# Designing a minibinder for a Devosia carrier domain-containing protein

The starting design is a helical minibinder of 93 residues that rests mainly on the helices of its target, a carrier domain-containing protein from unclassified Devosia. All structures and binding effects here come from computation, not measurement.

Target sequence: MTEAEARRLIVEALHQTARSFNNPVVSARLQAPDGDLELGELELDSLDLVEWSVEIEKRSGAALDTADLAAATRLSDVVKTVMAKAG

Starting design: GPTEAELKARKQALFVRYVYAVHDGDEAAARRLRAELRRTYEQLPVAQYPDEARDPEVRRLLLEQGREPADLLADNVLRHGAEDHMRALGLIR

Predicted starting complex, target first:
């Protein structure tokens, strides 16, 4: 799995679990193929994070647990974790 | 019908109760709460697209769309364990 493929799956999973973001900076960073952001900028609650991990696992086959998302601070950290576990 | 905000609050409360029921080995409560979660999640796409849901065929499709996320979430608790999800929800360390 390439970095670009992993990132696409993760962002698709995020949109499946959360509504469209009204923050144009966040939206632009998510749309850019190499965009990165701090996860706190997404303003996700705890259940959103669980739902996101479930959708990432469905799409990638990576056995992503809740500790993996809790340890991540940036979108790029999630991408690296999924690549490592899907590989 | 319930608003998207009401459904989001409801699904969070139900999920917490489901996780505790699984943790406690209370199988009857876990089954009941799983069914309530499914009903709540099935309504979310309808609440997200209320104008589109005025068409009965579209409404039917939106209800079907909501079904899988609830089942995936509930099965995930069983696979990864209730304690893991309690930590993710901030209920324990």
């Amino acid at each position: 799995m390439t970095e670009a493929e992993a990132r696409r799956l993760i962002v698709e999973a995020l949109h499946q679990t959360a509504r469209s973001f009204n923050n144009p900076v966040v939206s632009a960073r998510l749309q850019a193929p190499d965009g990165d952001l701090e996860l706190g900028e997404l303003e996700l609650d705890s259940l959103d994070l669980v739902e996101w991990s479930v959708e990432i696992e469905k799409r990638s086959g990576a056995a992503l647990d809740t500790a993996d998302l809790a340890a991540a601070t940036r979108l790029s950290d999630v991408v690296k974790t999924v690549m490592a576990k899907a590989g | 019908g319930p608003t998207e905000a009401e459904l989001k609050a409801r699904k969070q409360a139900l999920f917490v109760r489901y996780v505790y029921a699984v943790h406690d080995g209370d199988e009857a409560a876990a089954r009941r709460l799983r069914a309530e979660l499914r009903r709540t999640y099935e309504q979310l796409p309808v609440a997200q697209y209320p104008d589109e849901a005025r068409d009965p065929e579209v409404r039917r499709l939106l209800l079907e769309q909501g079904r899988e996320p609830a089942d995936l979430l509930a099965d995930n608790v069983l696979r990864h364990g209730a304690e893991d999800h309690m930590r993710a929800l901030g209920l324990i360390r």

From binder helix 1, Lys11 and Phe15 lie against the target's Leu47, and Lys11 shares the target's Glu51 with Tyr41 of helix 2. Helix 4 runs along the target's Val50, Val54, Glu57 and Lys58, while helix 5 reaches its Ser46 and Thr66. Each candidate is built on, and compared with, the best design so far, called the baseline.

## Arg79→Glu and Leu89→Glu

These changes sharply weaken predicted affinity, and no reliable binding arrangement emerges. In the baseline, Arg79 of helix 4 forms a salt bridge with the target's Glu57, and Leu89 of helix 5 rests on its Ser46. Glutamates would put like charges together at the first site and replace a nonpolar contact at the second. Either could be responsible.

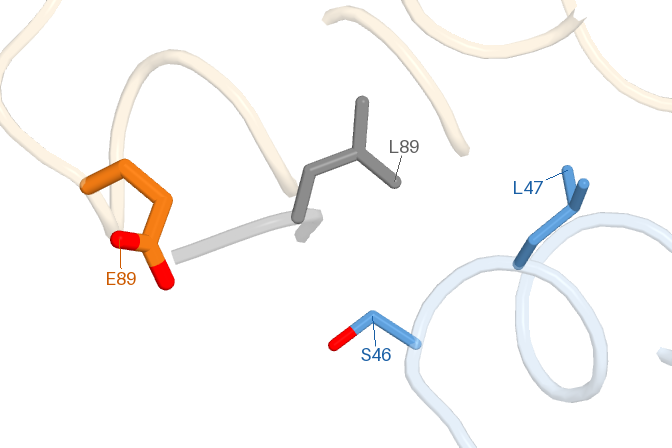
Leu89→Glu laid onto the baseline pose near Ser46 and Leu47, with the old side chain gray, the new one orange and target residues blue. In every panel, a dashed line is a polar contact in that particular model; a bond that most other predictions lack is treated as absent in the text.

## Glu68→Gln and Leu89→Ser

In this variant, modelled recognition of the target is far poorer, with no dependable pose. Glutamine lacks the charge that pairs Glu68, on helix 4, with the target's Lys58. Serine offers much less surface than leucine to the target's Ser46. The two effects cannot be separated.

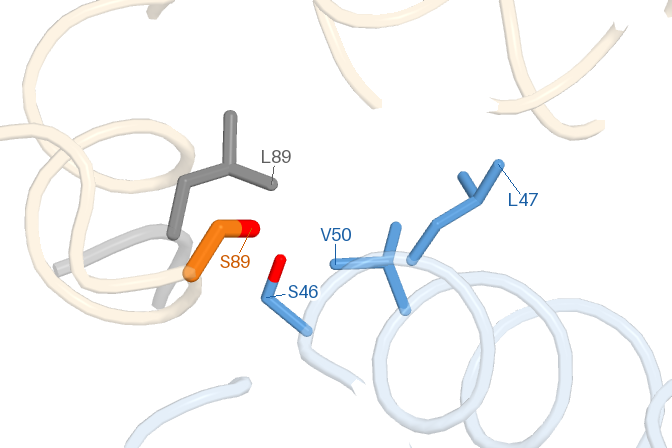
Leu89→Ser beside the target's Ser46, Leu47 and Val50.

## Leu89→Lys

Leu89→Lys leaves the binder's predicted hold much looser and its placement uncertain. This single change shows that the position facing the target's Ser46 is sensitive. With the glutamate and serine candidates, it suggests a need for a nonpolar side chain there.

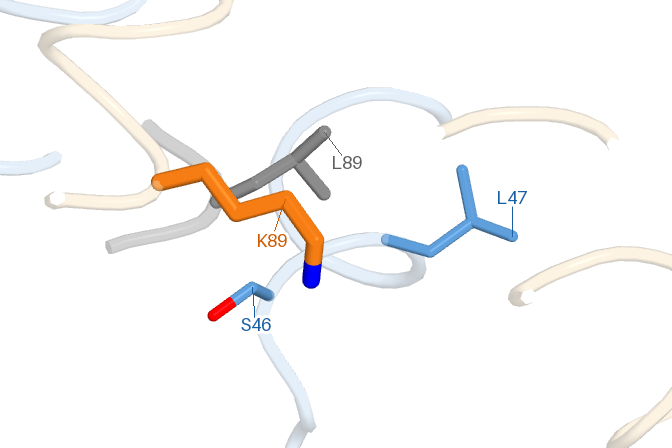
Leu89→Lys laid onto the baseline pose near the target's Ser46 and Leu47.

## Tyr41→Arg and His85→Arg

Predicted binding after these changes is greatly reduced, and the complex is poorly defined. Tyr41 both lies against the target's Glu51 and hydrogen-bonds to it, while His85 of helix 5 only grazes its Val50. Arginine could in principle pair with Glu51, but losing the tyrosine ring or bringing a charge near the valine may cost more.

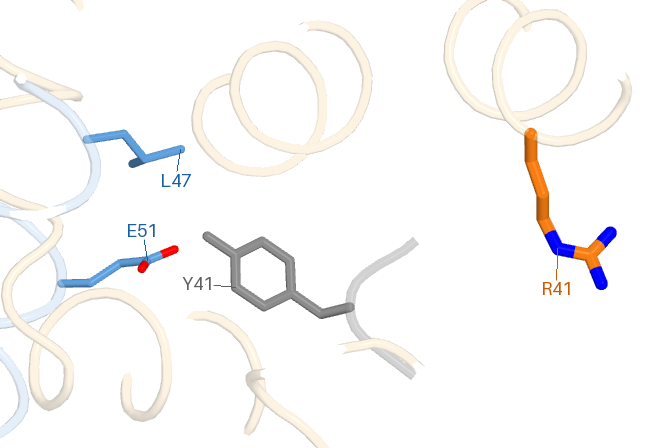
Tyr41→Arg laid onto the baseline pose near the target's Leu47 and Glu51.

## Lys11→Leu

Lys11→Leu weakens predicted affinity and yields no trustworthy pose. Lysine does two jobs here: its carbon chain lies on the target's Leu47, and its charged tip pairs with the target's Glu51. Leucine could supply only the first, so the salt bridge probably matters.

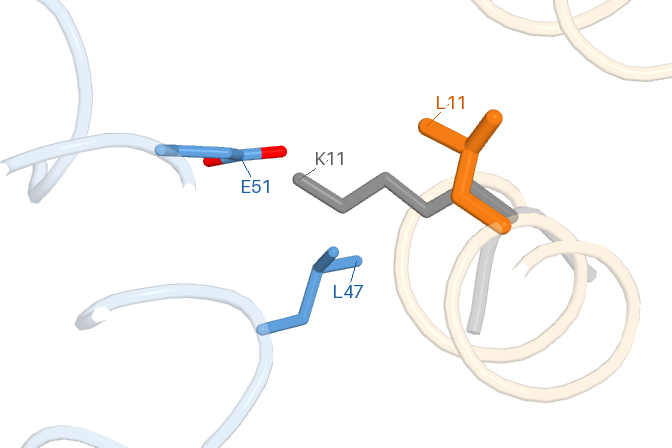
Lys11→Leu beside the target's Leu47 and Glu51.

## Leu72→Asn

In the Leu72→Asn variant, computed recognition is about the same, although the binder sits differently. Leu72 of helix 4 rests on the target's Lys58, whereas asparagine finds no lasting partner. Because the pose differs, this says little about the leucine's value in the original arrangement. The change is not kept.

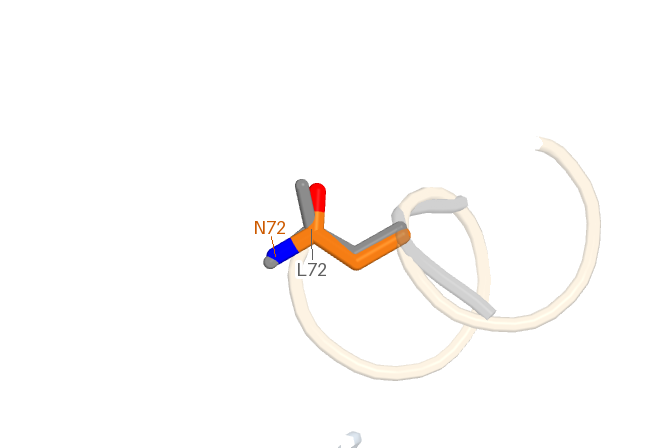
Leu72→Asn with the old binder laid onto the new pose, and no target residue close enough to draw.

## Asn76→His

Asn76→His loosens the predicted hold greatly, leaving no well-defined complex. Asn76 sits on helix 4 against the target's Val54. A larger, rigid ring may not fit where the two helices meet.

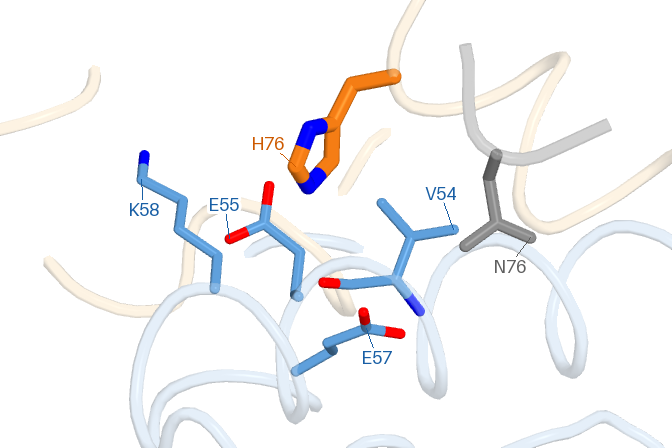
Asn76→His laid onto the baseline pose near the target's Val54, Glu55, Glu57 and Lys58.

## Tyr41→Asn and Leu89→Ser

Binding after this pair is expected to be far weaker, and the binder cannot be placed reliably. Asparagine can form hydrogen bonds but may be too short to replace tyrosine at the target's Glu51. Serine again removes the leucine at the target's Ser46, so the cost of changing Tyr41 alone remains unknown.

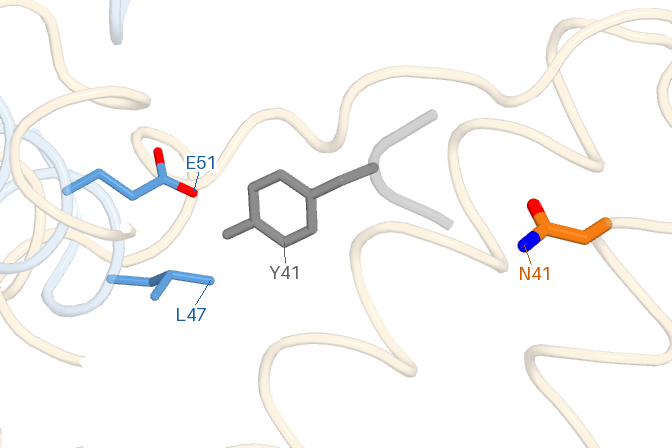
Tyr41→Asn laid onto the baseline pose near the target's Leu47 and Glu51.

## Asn76→Lys and Arg79→His

These two changes cut predicted affinity steeply and give no settled pose. Lysine brings length and charge to the spot facing the target's Val54. Histidine, shorter than arginine and mostly neutral, is unlikely to preserve the salt bridge to its Glu57. Either or both may contribute.

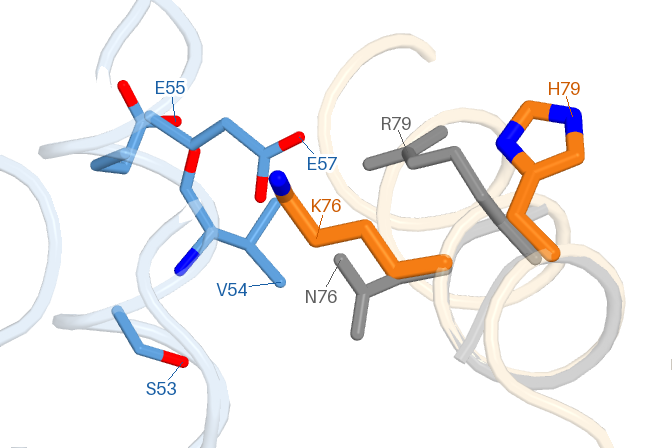
Asn76→Lys and Arg79→His laid onto the baseline pose near the target's Ser53, Val54, Glu55 and Glu57.

## Phe15→Ser

With Phe15→Ser, modelled recognition is much poorer and the docking is uncertain. The phenylalanine ring covers the target's Leu47 and Val50. A small polar serine presumably leaves that hydrophobic patch uncovered. The starting design remains the baseline.

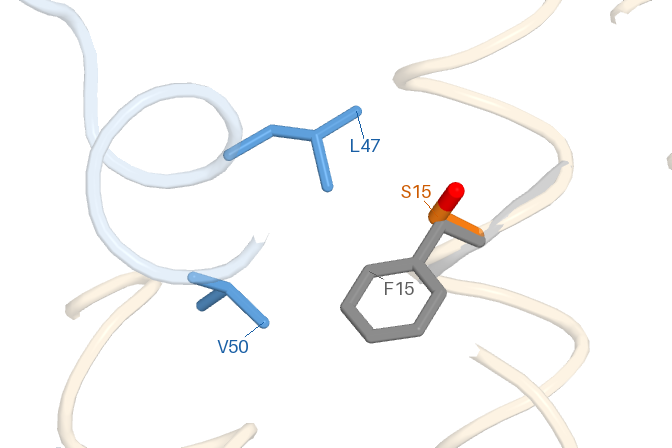
Phe15→Ser laid onto the baseline pose near the target's Leu47 and Val50.

## Pro69→Met

Pro69→Met leaves the predicted hold tighter. Proline at this helix 4 position makes no persistent contact, whereas methionine reaches the target's Glu51, Val54 and Glu55. Its long, flexible side chain probably fills unused space against the valine and the carbon portions of the glutamates. The binder's Leu73 also gains contact with the target's Glu51, though its Asp84 loses a backbone hydrogen bond to the target's Thr66. This candidate becomes the baseline.

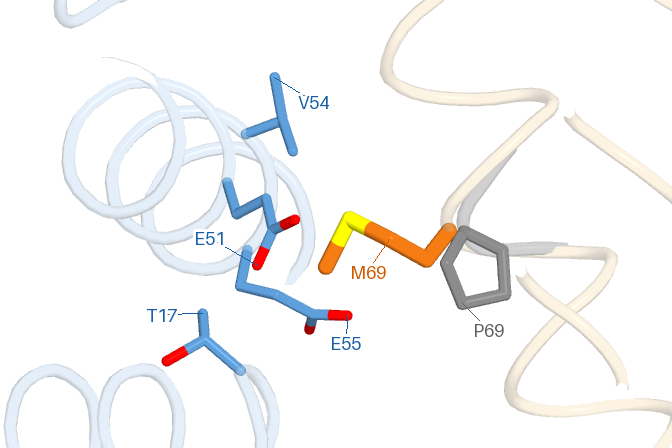
Pro69→Met beside the target's Thr17, Glu51, Val54 and Glu55.

## Lys11→Pro and Leu89→Glu

Computed binding after these changes falls sharply, with no credible pose. Proline gives up the lysine's contacts with the target's Leu47 and Glu51 and may distort helix 1. Glutamate again puts a charge where leucine meets the target's Ser46. Both positions have already proved sensitive on their own.

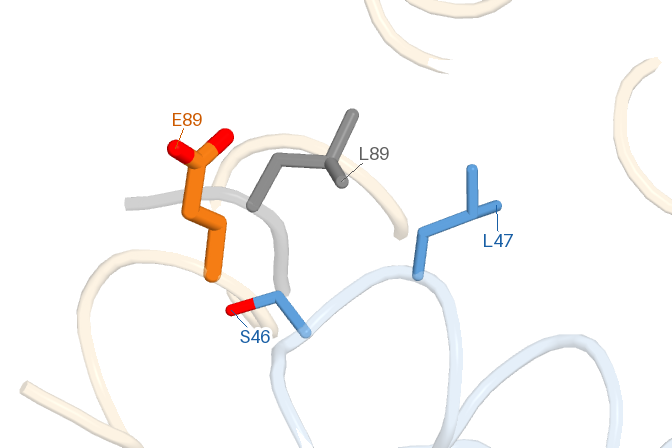
Leu89→Glu laid onto the baseline pose near the target's Ser46 and Leu47.

## Gln48→Glu

Gln48→Glu leaves predicted affinity roughly as it is. Gln48 of helix 2 has no stable partner in this baseline, while glutamate lies against the target's Arg19 and forms a salt bridge with it. Meanwhile, the binder's Met69 loses touch with the target's Val54. That loss may offset the gain, or an exposed ion pair may simply add little. The change is set aside.

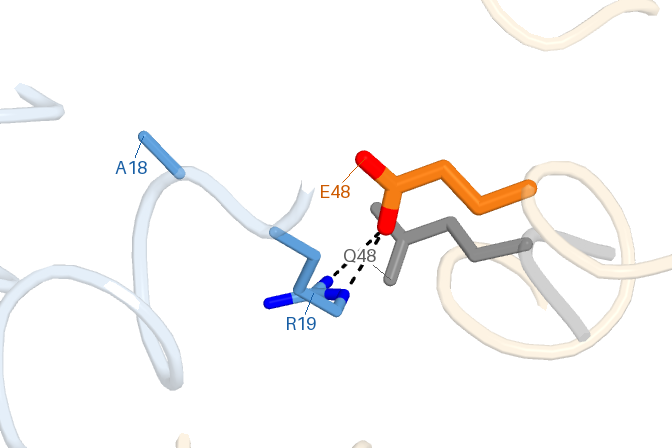
Gln48→Glu beside the target's Ala18 and Arg19.

## Glu68→Arg and His85→Phe

In this variant, predicted recognition is better. Position 68 trades its salt bridge with the target's Lys58 for one with Glu55, despite bringing positive charge near the target's Lys58 and Arg59. His85 lies on the target's Val50 in the baseline, and phenylalanine covers both Val50 and Val54, a natural match for a nonpolar ring.

Nearby, the binder's Leu72 gains contact with the target's Glu55 and Lys58, and Met69 moves from the target's Val54 and Glu55 to its Gln16. The binder's Ala88 loses a backbone hydrogen bond to the target's Ser46. Neither change can be credited alone, and both enter the baseline.

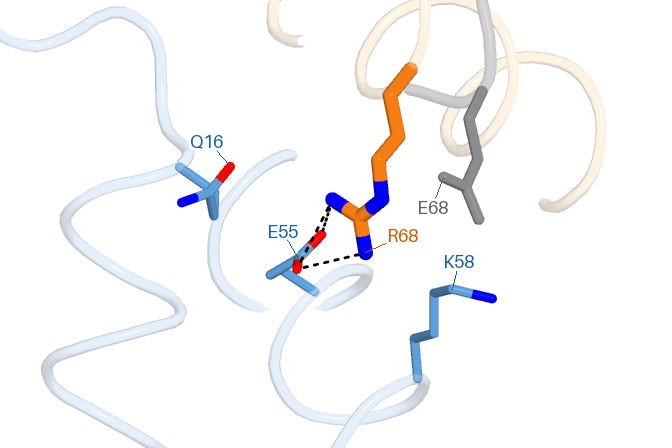
Glu68→Arg beside the target's Gln16, Glu55 and Lys58.

## Gln65→Glu and Leu72→Tyr

This pair leaves the modelled hold far looser. Gln65 of helix 4 only brushes the target's His15 and Gln16, while glutamate gains a hydrogen bond to Gln16 and a salt bridge to Arg19. Tyrosine keeps the leucine's contacts with the target's Val54 and Lys58 but not Glu55. The binder's Met69 also loses the target's Gln16, and its Gln48 loses a hydrogen bond to the target's Ala18 backbone. These contacts do not readily explain so large a drop, and the baseline stays.

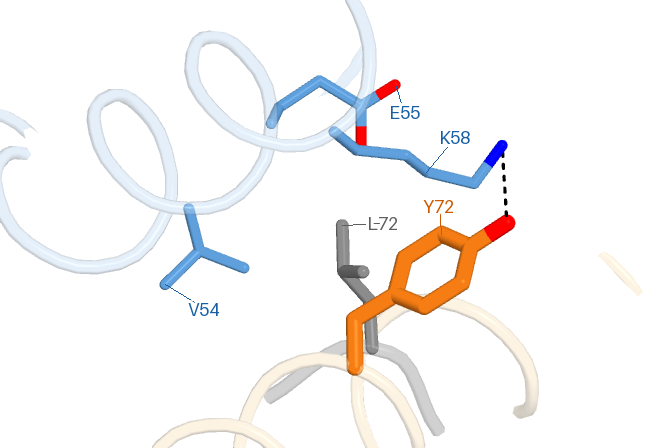
Leu72→Tyr beside the target's Val54, Glu55 and Lys58.

## Met69→His and Leu72→Asn

Predicted binding after these changes is much reduced, and the pose shifts. Where Met69 lies on the target's Gln16 and Glu51, histidine hydrogen-bonds to the Gln16 backbone and to Glu51, and touches Thr17. Asn72 replaces packing on the target's Val54, Glu55 and Lys58 with hydrogen bonds to the latter two.

The binder's Phe15 and Leu73 lose the target's Val50, though Leu89 gains it, and Tyr41 no longer lies against the target's Glu51. The new polar bonds apparently fail to repay the lost packing. Leu72→Asn alone was neutral earlier, but on another baseline and in another pose, so the cause cannot be assigned.

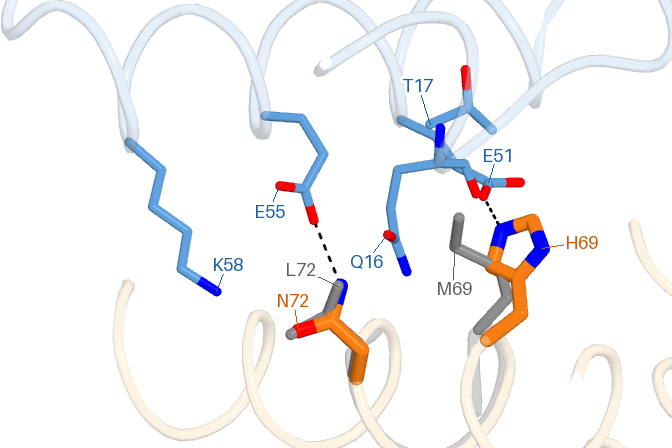
Met69→His and Leu72→Asn, with the old binder laid onto the new pose, near the target's Gln16, Thr17, Glu51, Glu55 and Lys58.

## Gln12→Lys and Ala88→Leu

Together these changes improve predicted affinity. On helix 1, Gln12 hardly reaches the target's Leu47, whereas lysine lies along it and hydrogen-bonds to the target's Ser46. On helix 5, leucine keeps the alanine's contact with the target's Thr66 and adds Val50. The binder's Met69, His80 and Leu89 also gain packing on the target's Glu55, Glu57 and Val50, respectively. Fuller coverage of the hydrophobic patch is a likely reason, though the two contributions are not separated. Both changes are carried forward.

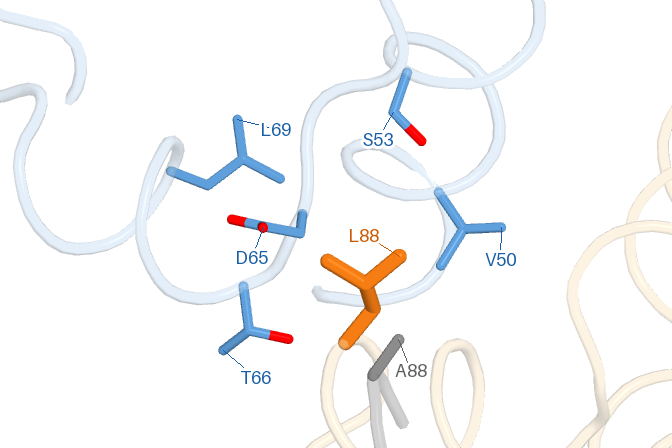
Ala88→Leu beside the target's Val50, Ser53, Asp65, Thr66 and Leu69.

## Lys11→Arg and Leu73→Ile

In this variant, computed recognition is poorer. Arginine keeps the lysine's contacts with the target's Leu47 and Glu51, touches Ala18, and adds salt bridges to Asp45 and Asp48. On helix 4, however, isoleucine retains only the target's Glu51, giving up the leucine's contacts with Val50 and Val54. That loss may outweigh the added ion pairs, although neither change is tested alone. The pair is not kept.

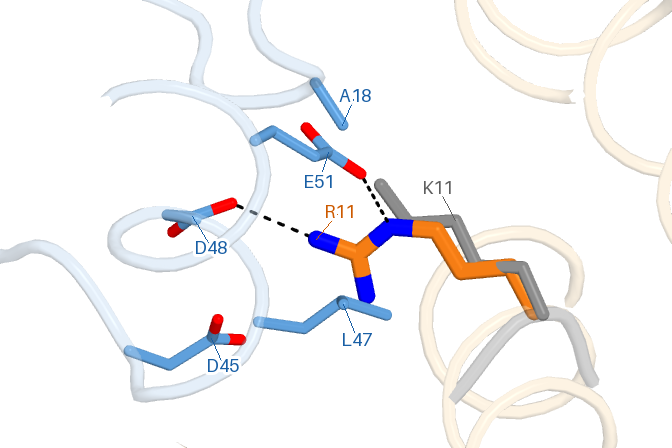
Lys11→Arg beside the target's Ala18, Asp45, Leu47, Asp48 and Glu51.

## Phe15→Leu and Leu88→His

These changes leave the predicted hold looser. Leucine at 15 scarcely meets the target's Leu47 and misses Val50, both of which phenylalanine covers. Histidine at 88 keeps the target's Val50 and Thr66 and adds its Leu69. The binder's Asn76 gains a hydrogen bond to the target's Glu57, but Lys12 loses its bond to the target's Ser46, and Leu72 and Phe85 lose the target's Val54. Thinner hydrophobic coverage is a plausible cause, consistent with Phe15→Ser, and the baseline stays.

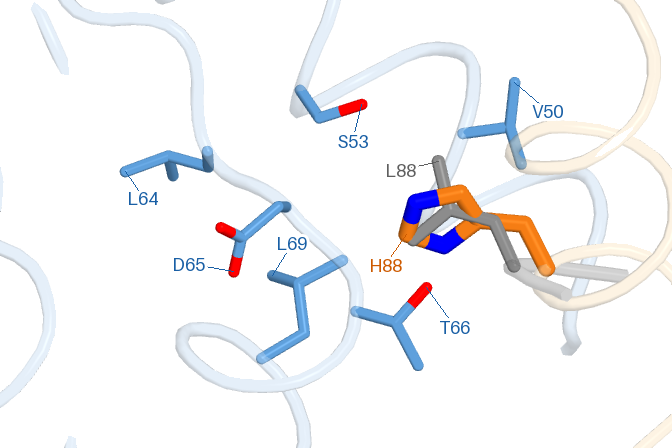
Leu88→His beside the target's Val50, Ser53, Leu64, Asp65, Thr66 and Leu69.

## The resulting design

The best design carries Gln12→Lys, Glu68→Arg, Pro69→Met, His85→Phe and Ala88→Leu. It is predicted to bind far better than the starting design, and its interface is modelled with confidence.

Final sequence: GPTEAELKARKKALFVRYVYAVHDGDEAAARRLRAELRRTYEQLPVAQYPDEARDPEVRRLLLEQGRRMADLLADNVLRHGAEDFMRLLGLIR

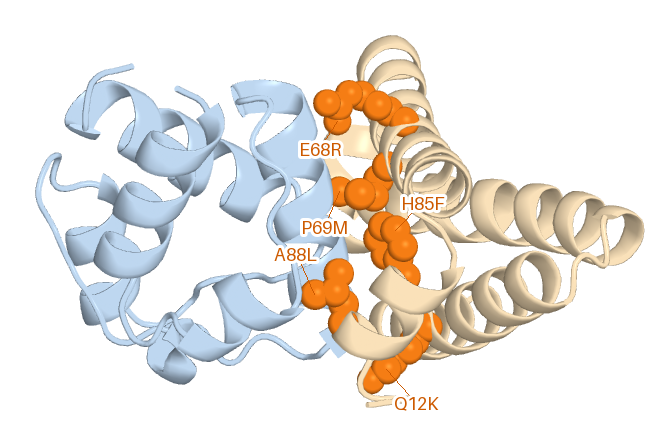
The whole final complex, with the target pale blue, the binder pale orange and side chains that differ from the start as orange spheres.

## What this target wants from a binder

The predictions favor broad nonpolar coverage of the target's Leu47, Val50 and Val54. The binder supplies it with aromatic rings at 15 and 85 and leucines at 72, 73, 88 and 89. A long, flexible methionine at 69 extends the contact over the target's Gln16, Glu51 and Glu55, while compact Asn76 suits the spot facing its Val54.

Around this patch, the predictions favor positive charges and hydrogen-bond donors facing the target's glutamates: Lys11 and Tyr41 at Glu51, Arg68 at Glu55, and Arg79 and His80 at Glu57. The binder's Lys12 combines packing on the target's Leu47 with a hydrogen bond to its Ser46. Single changes support the roles of binder positions 11, 15, 69, 76 and 89 most directly.

The predictions argue against shrinking Phe15, removing the charge at 11, enlarging Asn76, or placing polar or charged residues at 89. Extra salt bridges and hydrogen bonds are also best not bought at the cost of packing, since candidates making that trade are predicted to bind no better, and usually worse.